Designing a minibinder against an ancillary SecYEG translocon subunit

The target is an ancillary subunit of the SecYEG translocon from Plesiomonas, or possibly one domain of it. The site combines a long, largely hydrophobic helical stretch near its N-terminus with later helices and loops that mix nonpolar and charged side chains.

Target sequence: MESVDIYTTEEQQLDAFRQWWKDNGRAVIIGAVLGLGGLYGWRYWQSHQHNNYTAMSTQYEQVLTGLNTVADGSKAADSTQAQAVDKQAQAFIDAHPDTSYGVFTALELSKAQIEQGNYAAAAKQLEWALANTQDATLTPVITLRLARVQQQLGQSDNALATLDKITSAAWKPQALALRGDILLSKHDLAGAKAAYTQAMTDGANPTLQGMLQMKLNDLSN

Starting binder, 67 residues with three helices: HDLLAAWMPVLDRAERLANRIVDGDGDDDDEEQLEIALRQLIEIYQEQIRKYGPPGARHLVKLSEDI

A model of the two together, with the target as the first chain:
Amino acid sequence: MESVDIYTTEEQQLDAFRQWWKDNGRAVIIGAVLGLGGLYGWRYWQSHQHNNYTAMSTQYEQVLTGLNTVADGSKAADSTQAQAVDKQAQAFIDAHPDTSYGVFTALELSKAQIEQGNYAAAAKQLEWALANTQDATLTPVITLRLARVQQQLGQSDNALATLDKITSAAWKPQALALRGDILLSKHDLAGAKAAYTQAMTDGANPTLQGMLQMKLNDLSN
Amino acid sequence: HDLLAAWMPVLDRAERLANRIVDGDGDDDDEEQLEIALRQLIEIYQEQIRKYGPPGARHLVKLSEDI
């Protein structure tokens, strides 16, 4: 803002916007969709609220808010506060083990445990979620997160076996990218290159494609 | 259908189209395809609200981005 003539200032403003968009564009898209979809979903929900919205959904949101508060501001939260929130989440899971909200809470708890560095506890939550989910669309998400945790625990062979269970086309680029990272950590350069290349071919998003291309360029040397 | 299976490919396409338009490489077809993708995302999200309620739908979107 402090420099340049009128021509360069306009070009600098456009370049700054393009740079900002590359950092934030996905979040802007998600925010717009949630905002507009939420407005329309609010109208639908009001017309069906007598029968379609349960007390369990309200309890779930209260538990999720507690977990997100610890995770989002967590560098300020002490381990005692994090443990109390984790115990409250576990109590909700234990009270609602046969529900989607129980599984959703287990997933959020595992994320909080990963951020605390408690990878062993996170693995147990993710294994529980795999055994208890009745929604097949959650299985790839849980499986990907479990493989990441297994890698952090030094269980690279287990993580690779876990990733091999993901057959969904929607999740395959992310699974292949993580597979490449694991194989590279095991010094399997050829396997890592193959996994990264396949992830790009299978439609990795633009951010992931840029990262994969950098990784592939580094390995070409 | 299920949010996670349908959401990610459509979101990835919307992001690619929007990036092309912002970079100045987009055309009228890209703008039309972006609108279609955004409408698809809205419809997918609204289906999740009907199925799981607003808190569940927001959680599923968060899960798709945390992976």

Structures here are computed, and so is every verdict on whether binding rises, falls or holds; nothing is measured. Each design modifies the best so far, called the parent, and replacements are always in the binder.

Q: What would you expect A6D+K62R to do to binding? Ala6 has no lasting target contact, while Lys62, in helix 3, hydrogen-bonds to target Asn68 and forms a salt bridge with Glu108, close to Lys111.

A: It is predicted to strengthen binding, and becomes the parent. Asp6 stays uninvolved. Arg62 gives up target Asn68 but keeps the bridge, packs against Glu108 and adds a backbone hydrogen bond to Arg145. Its broad guanidinium group may suit the glutamate, although either replacement could be responsible.

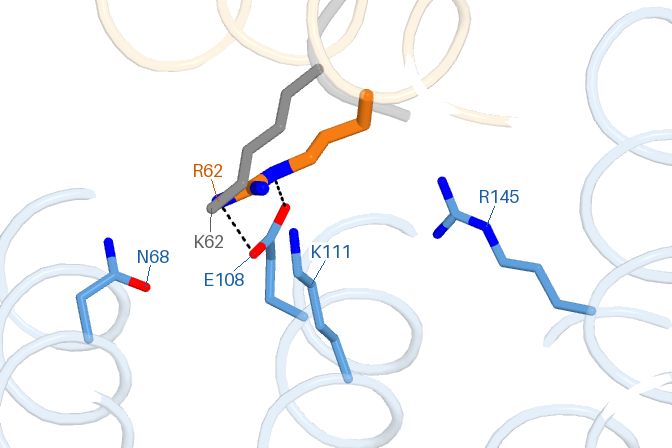
K62R near target Asn68, Glu108, Lys111 and Arg145, with the old side chain gray, the new one orange and target residues blue. Dashes in these pictures mark polar contacts in a single prediction; the discussion ignores those that don't recur across predictions.

Q: Where does Y52S+P55R land relative to the parent? Tyr52, in helix 2, lies against target Ser100, Tyr101 and Phe104, with hydrogen bonds to Ser100 and Tyr101. Pro55, in helix 3, touches target Glu61.

A: Far below it in predicted binding, with no reliable bound structure. Serine probably cannot fill the ring's space, and losing proline may unsettle the start of helix 3.

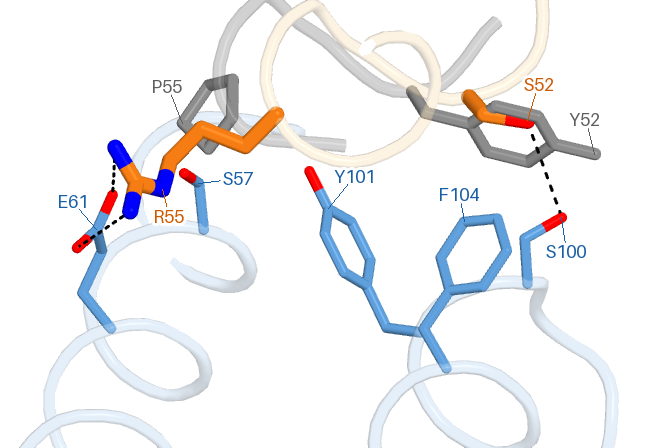
Y52S+P55R with target Glu61, Ser100, Tyr101 and Phe104.

Q: How does V22E+D23F change binding? In helix 1, Val22 nestles among target Phe17, Arg18 and Trp21, and Asp23 pairs with target Lys22.

A: It sharply erodes predicted binding, and the binder cannot be placed with confidence. Putting a charge against aromatic rings while removing a salt bridge is a plausible cause.

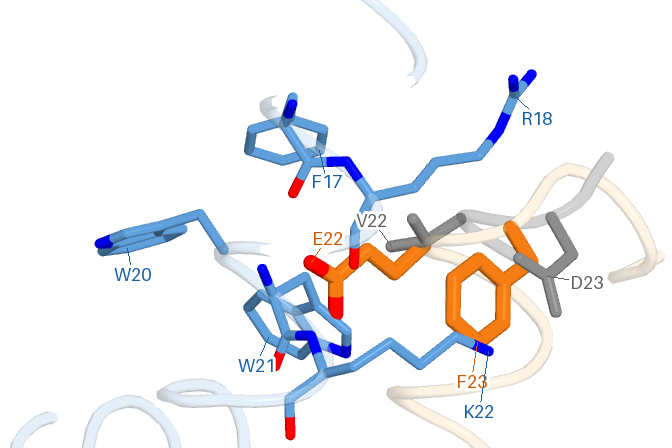
V22E+D23F overlaid on the parent's pose, with target Phe17, Arg18, Trp21 and Lys22.

Q: Would L38N+L41F be worth keeping? In helix 2, Leu38 grazes target Ile29 and Val33, and Leu41 rests on that same valine.

A: No, predicted binding declines steeply and the docking is uncertain. Asparagine may be too polar for this greasy patch, or phenylalanine too bulky.

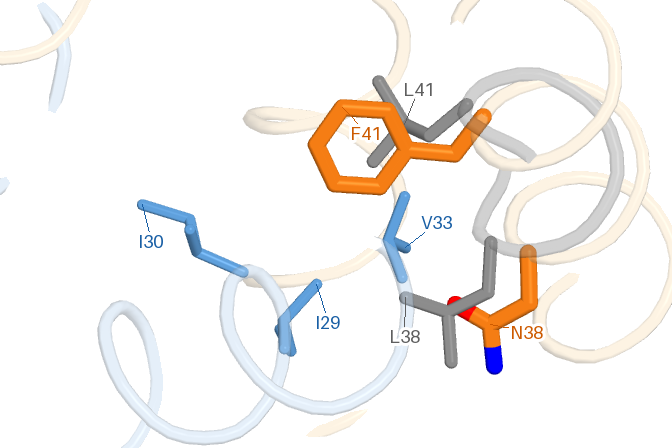
L38N+L41F with target Ile29, Ile30 and Val33.

Q: What effect, if any, would you expect from P9M+D12K? In helix 1, Pro9 touches target Ala170, while Asp12 forms a salt bridge with target Arg26 and contacts Asn205.

A: Much weaker binding is predicted, and no dependable complex emerges. Lysine would probably repel the arginine that aspartate attracts, though methionine may contribute too.

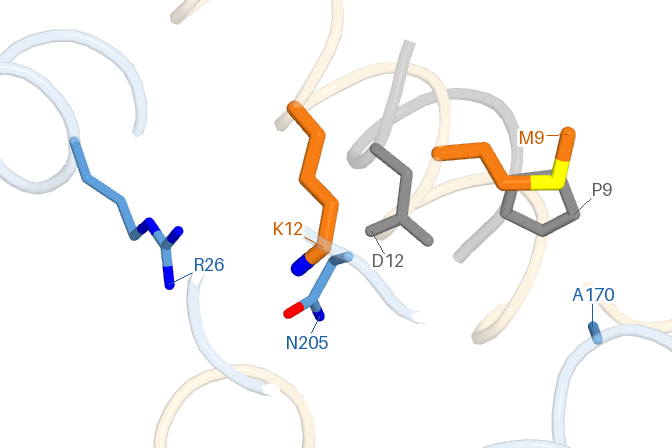
P9M+D12K with target Arg26, Ala170 and Asn205.

Q: Where does I49R+E65L stand against the parent? Ile49, in helix 2, covers target Gly41, and Glu65, in helix 3, only brushes target Lys111.

A: Far below it, by prediction, with no settled binding arrangement. Glycine leaves a flat spot on the target helix that probably suits a compact hydrophobe better than a long, charged arginine. The part played by Leu65 cannot be separated.

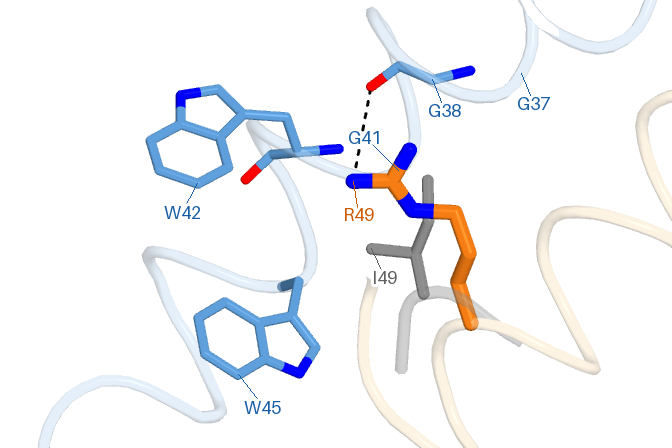
I49R with target Gly37, Gly38, Gly41, Trp42 and Trp45.

Q: How does G53L+R62Y alter binding? Gly53, in a loop, skims target Trp45, Ser57 and Tyr101. Arg62 pairs with target Glu108 and makes a backbone hydrogen bond to Arg145.

A: Modelled binding falls heavily, and the new contacts cannot be trusted. Tyrosine cannot make the salt bridge, and leucine may crowd a turn that relies on glycine's flexibility.

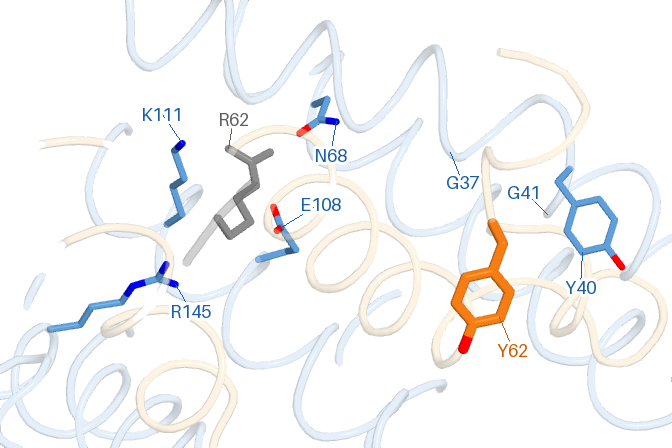
R62Y overlaid on the parent's pose, with target Asn68, Glu108, Lys111 and Arg145.

Q: Is A5S+N19E worth adopting? In helix 1, Ala5 lightly contacts target Thr137, and Asn19 hydrogen-bonds to target Trp21.

A: No, binding is predicted to be much poorer, with no convincing placement. Both replacements look modest, and glutamate can still accept a hydrogen bond, so the contacts do not explain so large a drop.

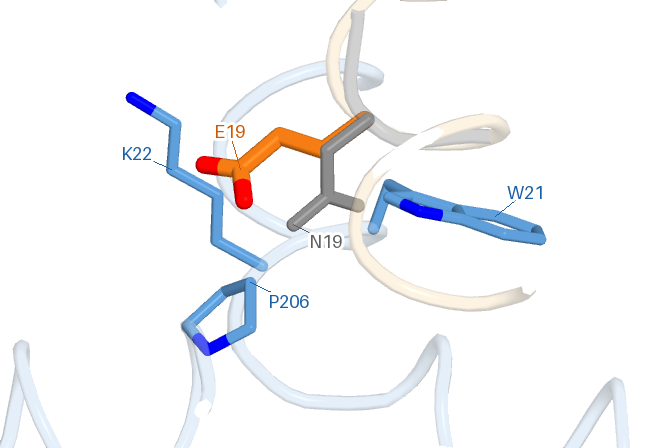
N19E with target Trp21, Lys22 and Pro206.

Q: What would you expect of Y52W+L63G? Tyr52 meets target Ser100, Tyr101 and Phe104, while Leu63, in helix 3, leans on target Val141.

A: Greatly weakened binding is the prediction, and the bound geometry is unresolved. Tryptophan is aromatic but larger and lacks tyrosine's hydroxyl, while glycine removes packing and tends to loosen helices. Either could explain the loss.

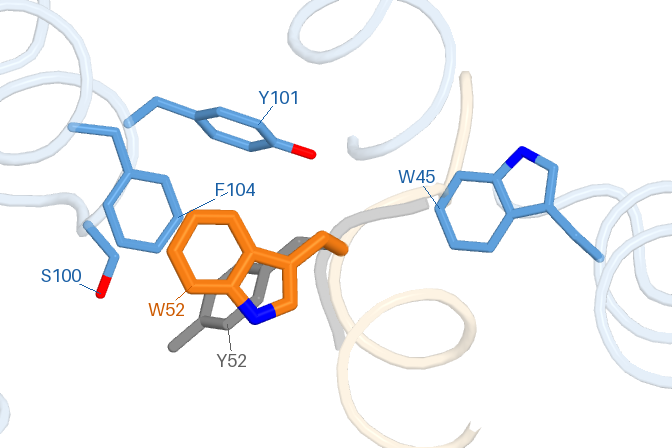
Y52W overlaid on the parent's pose, with target Trp45, Ser100, Tyr101 and Phe104.

Q: Where does P9A+H59M land relative to the parent? Pro9 contacts target Ala170, and His59, in helix 3, sits against target Phe104.

A: Far above it in predicted binding, making this the new parent. Met59 reaches across target Phe104, Leu107 and Glu108. Ala9 has no persistent contact, but binder Asp2 now hydrogen-bonds to target Trp171, and binder Leu4 and Ala5 pack against that ring. Flexible, nonpolar methionine may fit its patch better, and removing proline may let helix 1 settle. Neither can claim the gain alone.

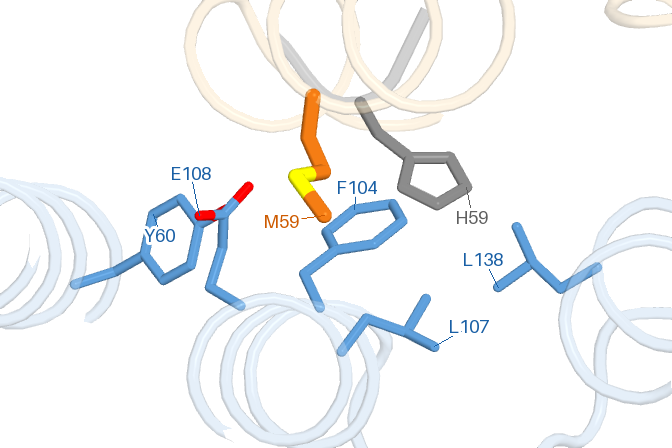
H59M with target Tyr60, Phe104, Leu107, Glu108 and Leu138.

Q: Briefly, what does E15K+R62Q do to binding? Glu15, in helix 1, forms a salt bridge with target Arg26, as Arg62 does with target Glu108.

A: It erodes predicted binding. Lys15 still touches target Arg26 without pairing, and Gln62 hardly reaches target Glu108 and Lys111. Lost charge complementarity is the likely cost.

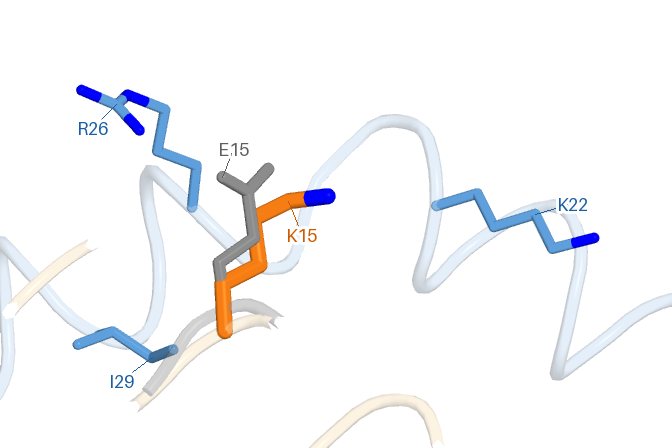
E15K with target Lys22, Arg26 and Ile29.

Q: Would you keep L11G+R58E? Leu11, in helix 1, fits against target Arg26, Ile29 and Ile30. Arg58, in helix 3, pairs with target Glu61.

A: No, computed binding declines. Gly11 only grazes target Arg26, and Glu58 finds no stable partner. New contacts from binder Leu3 and Leu60 to target Thr137 apparently cannot offset the missing packing and salt bridge.

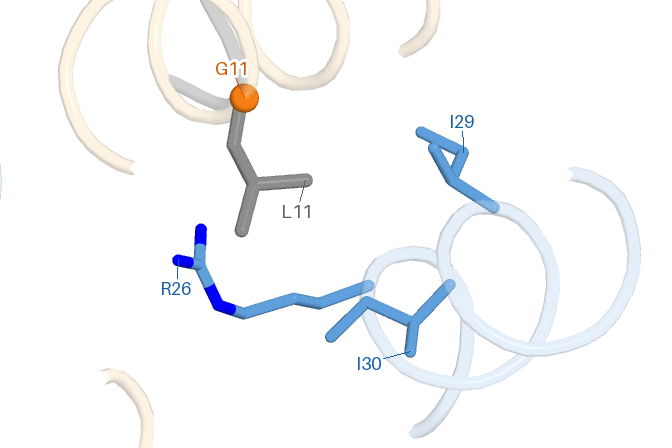
L11G with target Arg26, Ile29 and Ile30.

Q: What might A14R+L63R do to binding strength? Ala14, in helix 1, just reaches target Ile29, and Leu63 rests on target Leu107 in this parent.

A: It is expected to weaken it severely, and no trustworthy complex results. Both replacements put long, charged side chains beside hydrocarbon, where they probably lack room or a compensating charge.

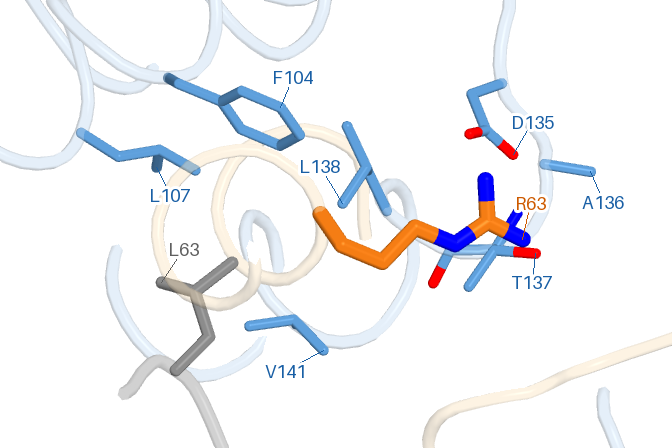
L63R overlaid on the parent's pose, with target Phe104, Leu107, Leu138 and Val141.

Q: How does G26A+I42V compare with the parent? Binder Gly26 lies in a loop without regular target contact, and Ile42, in helix 2, touches target Val33 and Leu36.

A: It lands above it in predicted binding and becomes the parent. Ala26 remains unengaged, and Val42 keeps only target Val33. Elsewhere, binder Leu3 gains a backbone hydrogen bond to target Thr137, which binder Leu60 also contacts. The binder may seat differently, but the local contacts do not explain the gain.

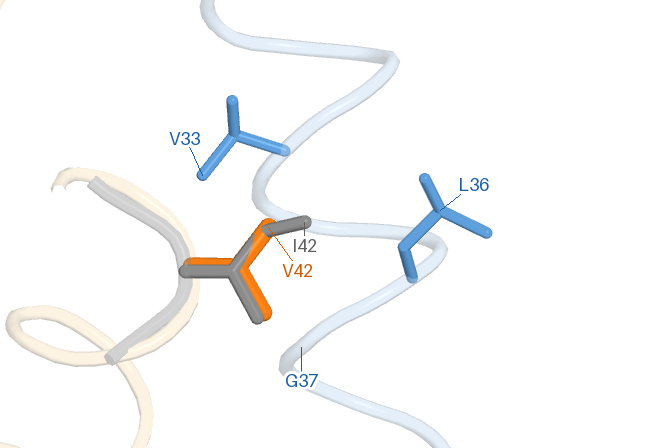
I42V with target Val33, Leu36 and Gly37.

Q: How does L41A+I67N change binding? Leu41 contacts target Val33, and the terminal Ile67 tucks against target Val141 and Trp171.

A: It cuts predicted binding sharply. Ala41 still touches target Val33, but Asn67 merely skims its surroundings, and binder Asp2 and Ala5 lose hold of target Trp171. A polar terminus probably disrupts this hydrophobic cluster, though shrinking Leu41 may also matter.

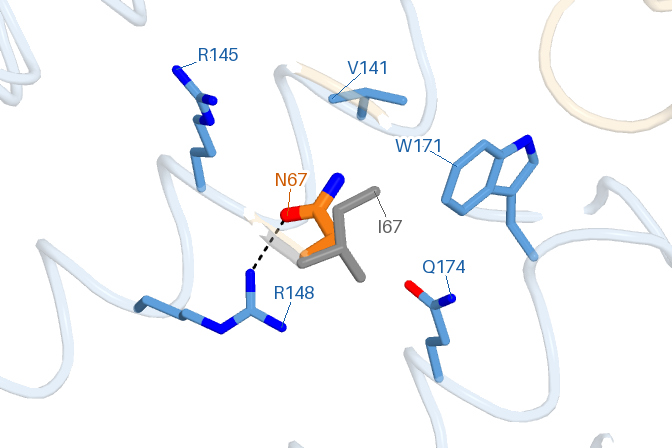
I67N with target Val141, Arg145, Arg148, Trp171 and Gln174.

Q: Would V42I+Y45H be worth keeping? Val42 touches target Val33, and Tyr45, also in helix 2, lies over target Leu34 and Gly37.

A: Not especially; predicted binding barely changes, so the parent stays. Ile42 regains target Leu36, and His45 covers the same residues as tyrosine. A smaller ring may suffice here, unless the replacements offset each other.

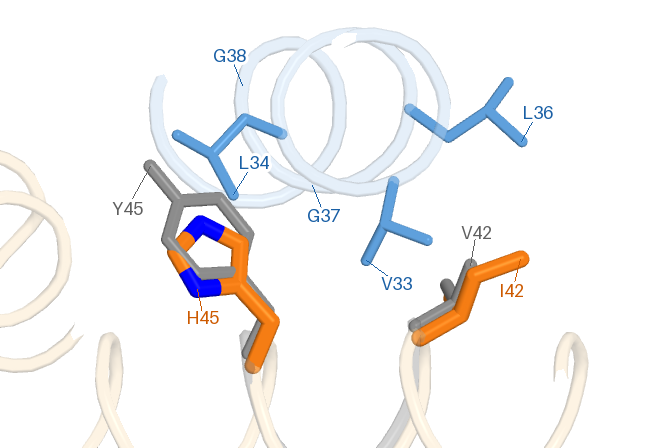
V42I+Y45H with target Val33, Leu34, Leu36 and Gly37.

The best design overall is A6D+P9A+G26A+I42V+H59M+K62R. It is predicted to bind far better than the start, with a confidently modelled interface.

Final sequence: HDLLADWMAVLDRAERLANRIVDGDADDDDEEQLEIALRQLVEIYQEQIRKYGPPGARMLVRLSEDI

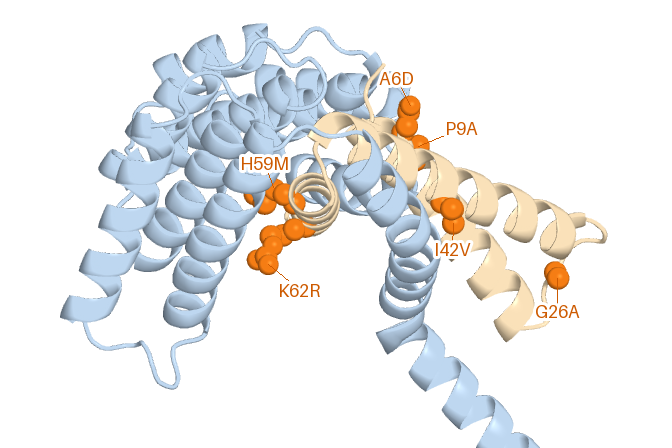
The final complex, with the target pale blue, the binder pale orange and side chains that differ from the start as orange spheres.

What does this target want? Since replacements come in pairs, preferences at single positions are inferences. Along the target's N-terminal helical stretch, the predictions favor nonpolar binder side chains: Leu11, Val22, Leu41, Val42 and Ile49, with a ring at position 45, where histidine appears tolerated. Around target Phe104 and Leu107, they favor binder Tyr52, Met59 and Leu63. Around target Val141 and Trp171, they favor binder Leu4 and Ile67, with alanine at nearby position 9.

The predictions also favor matched charges: acidic binder Asp12 and Glu15 facing target Arg26, and basic binder Arg58 and Arg62 facing target Glu61 and Glu108, respectively. They argue against reversing or neutralizing those charges, placing charged or polar groups on the hydrophobic patches, and trimming interface leucines to glycine.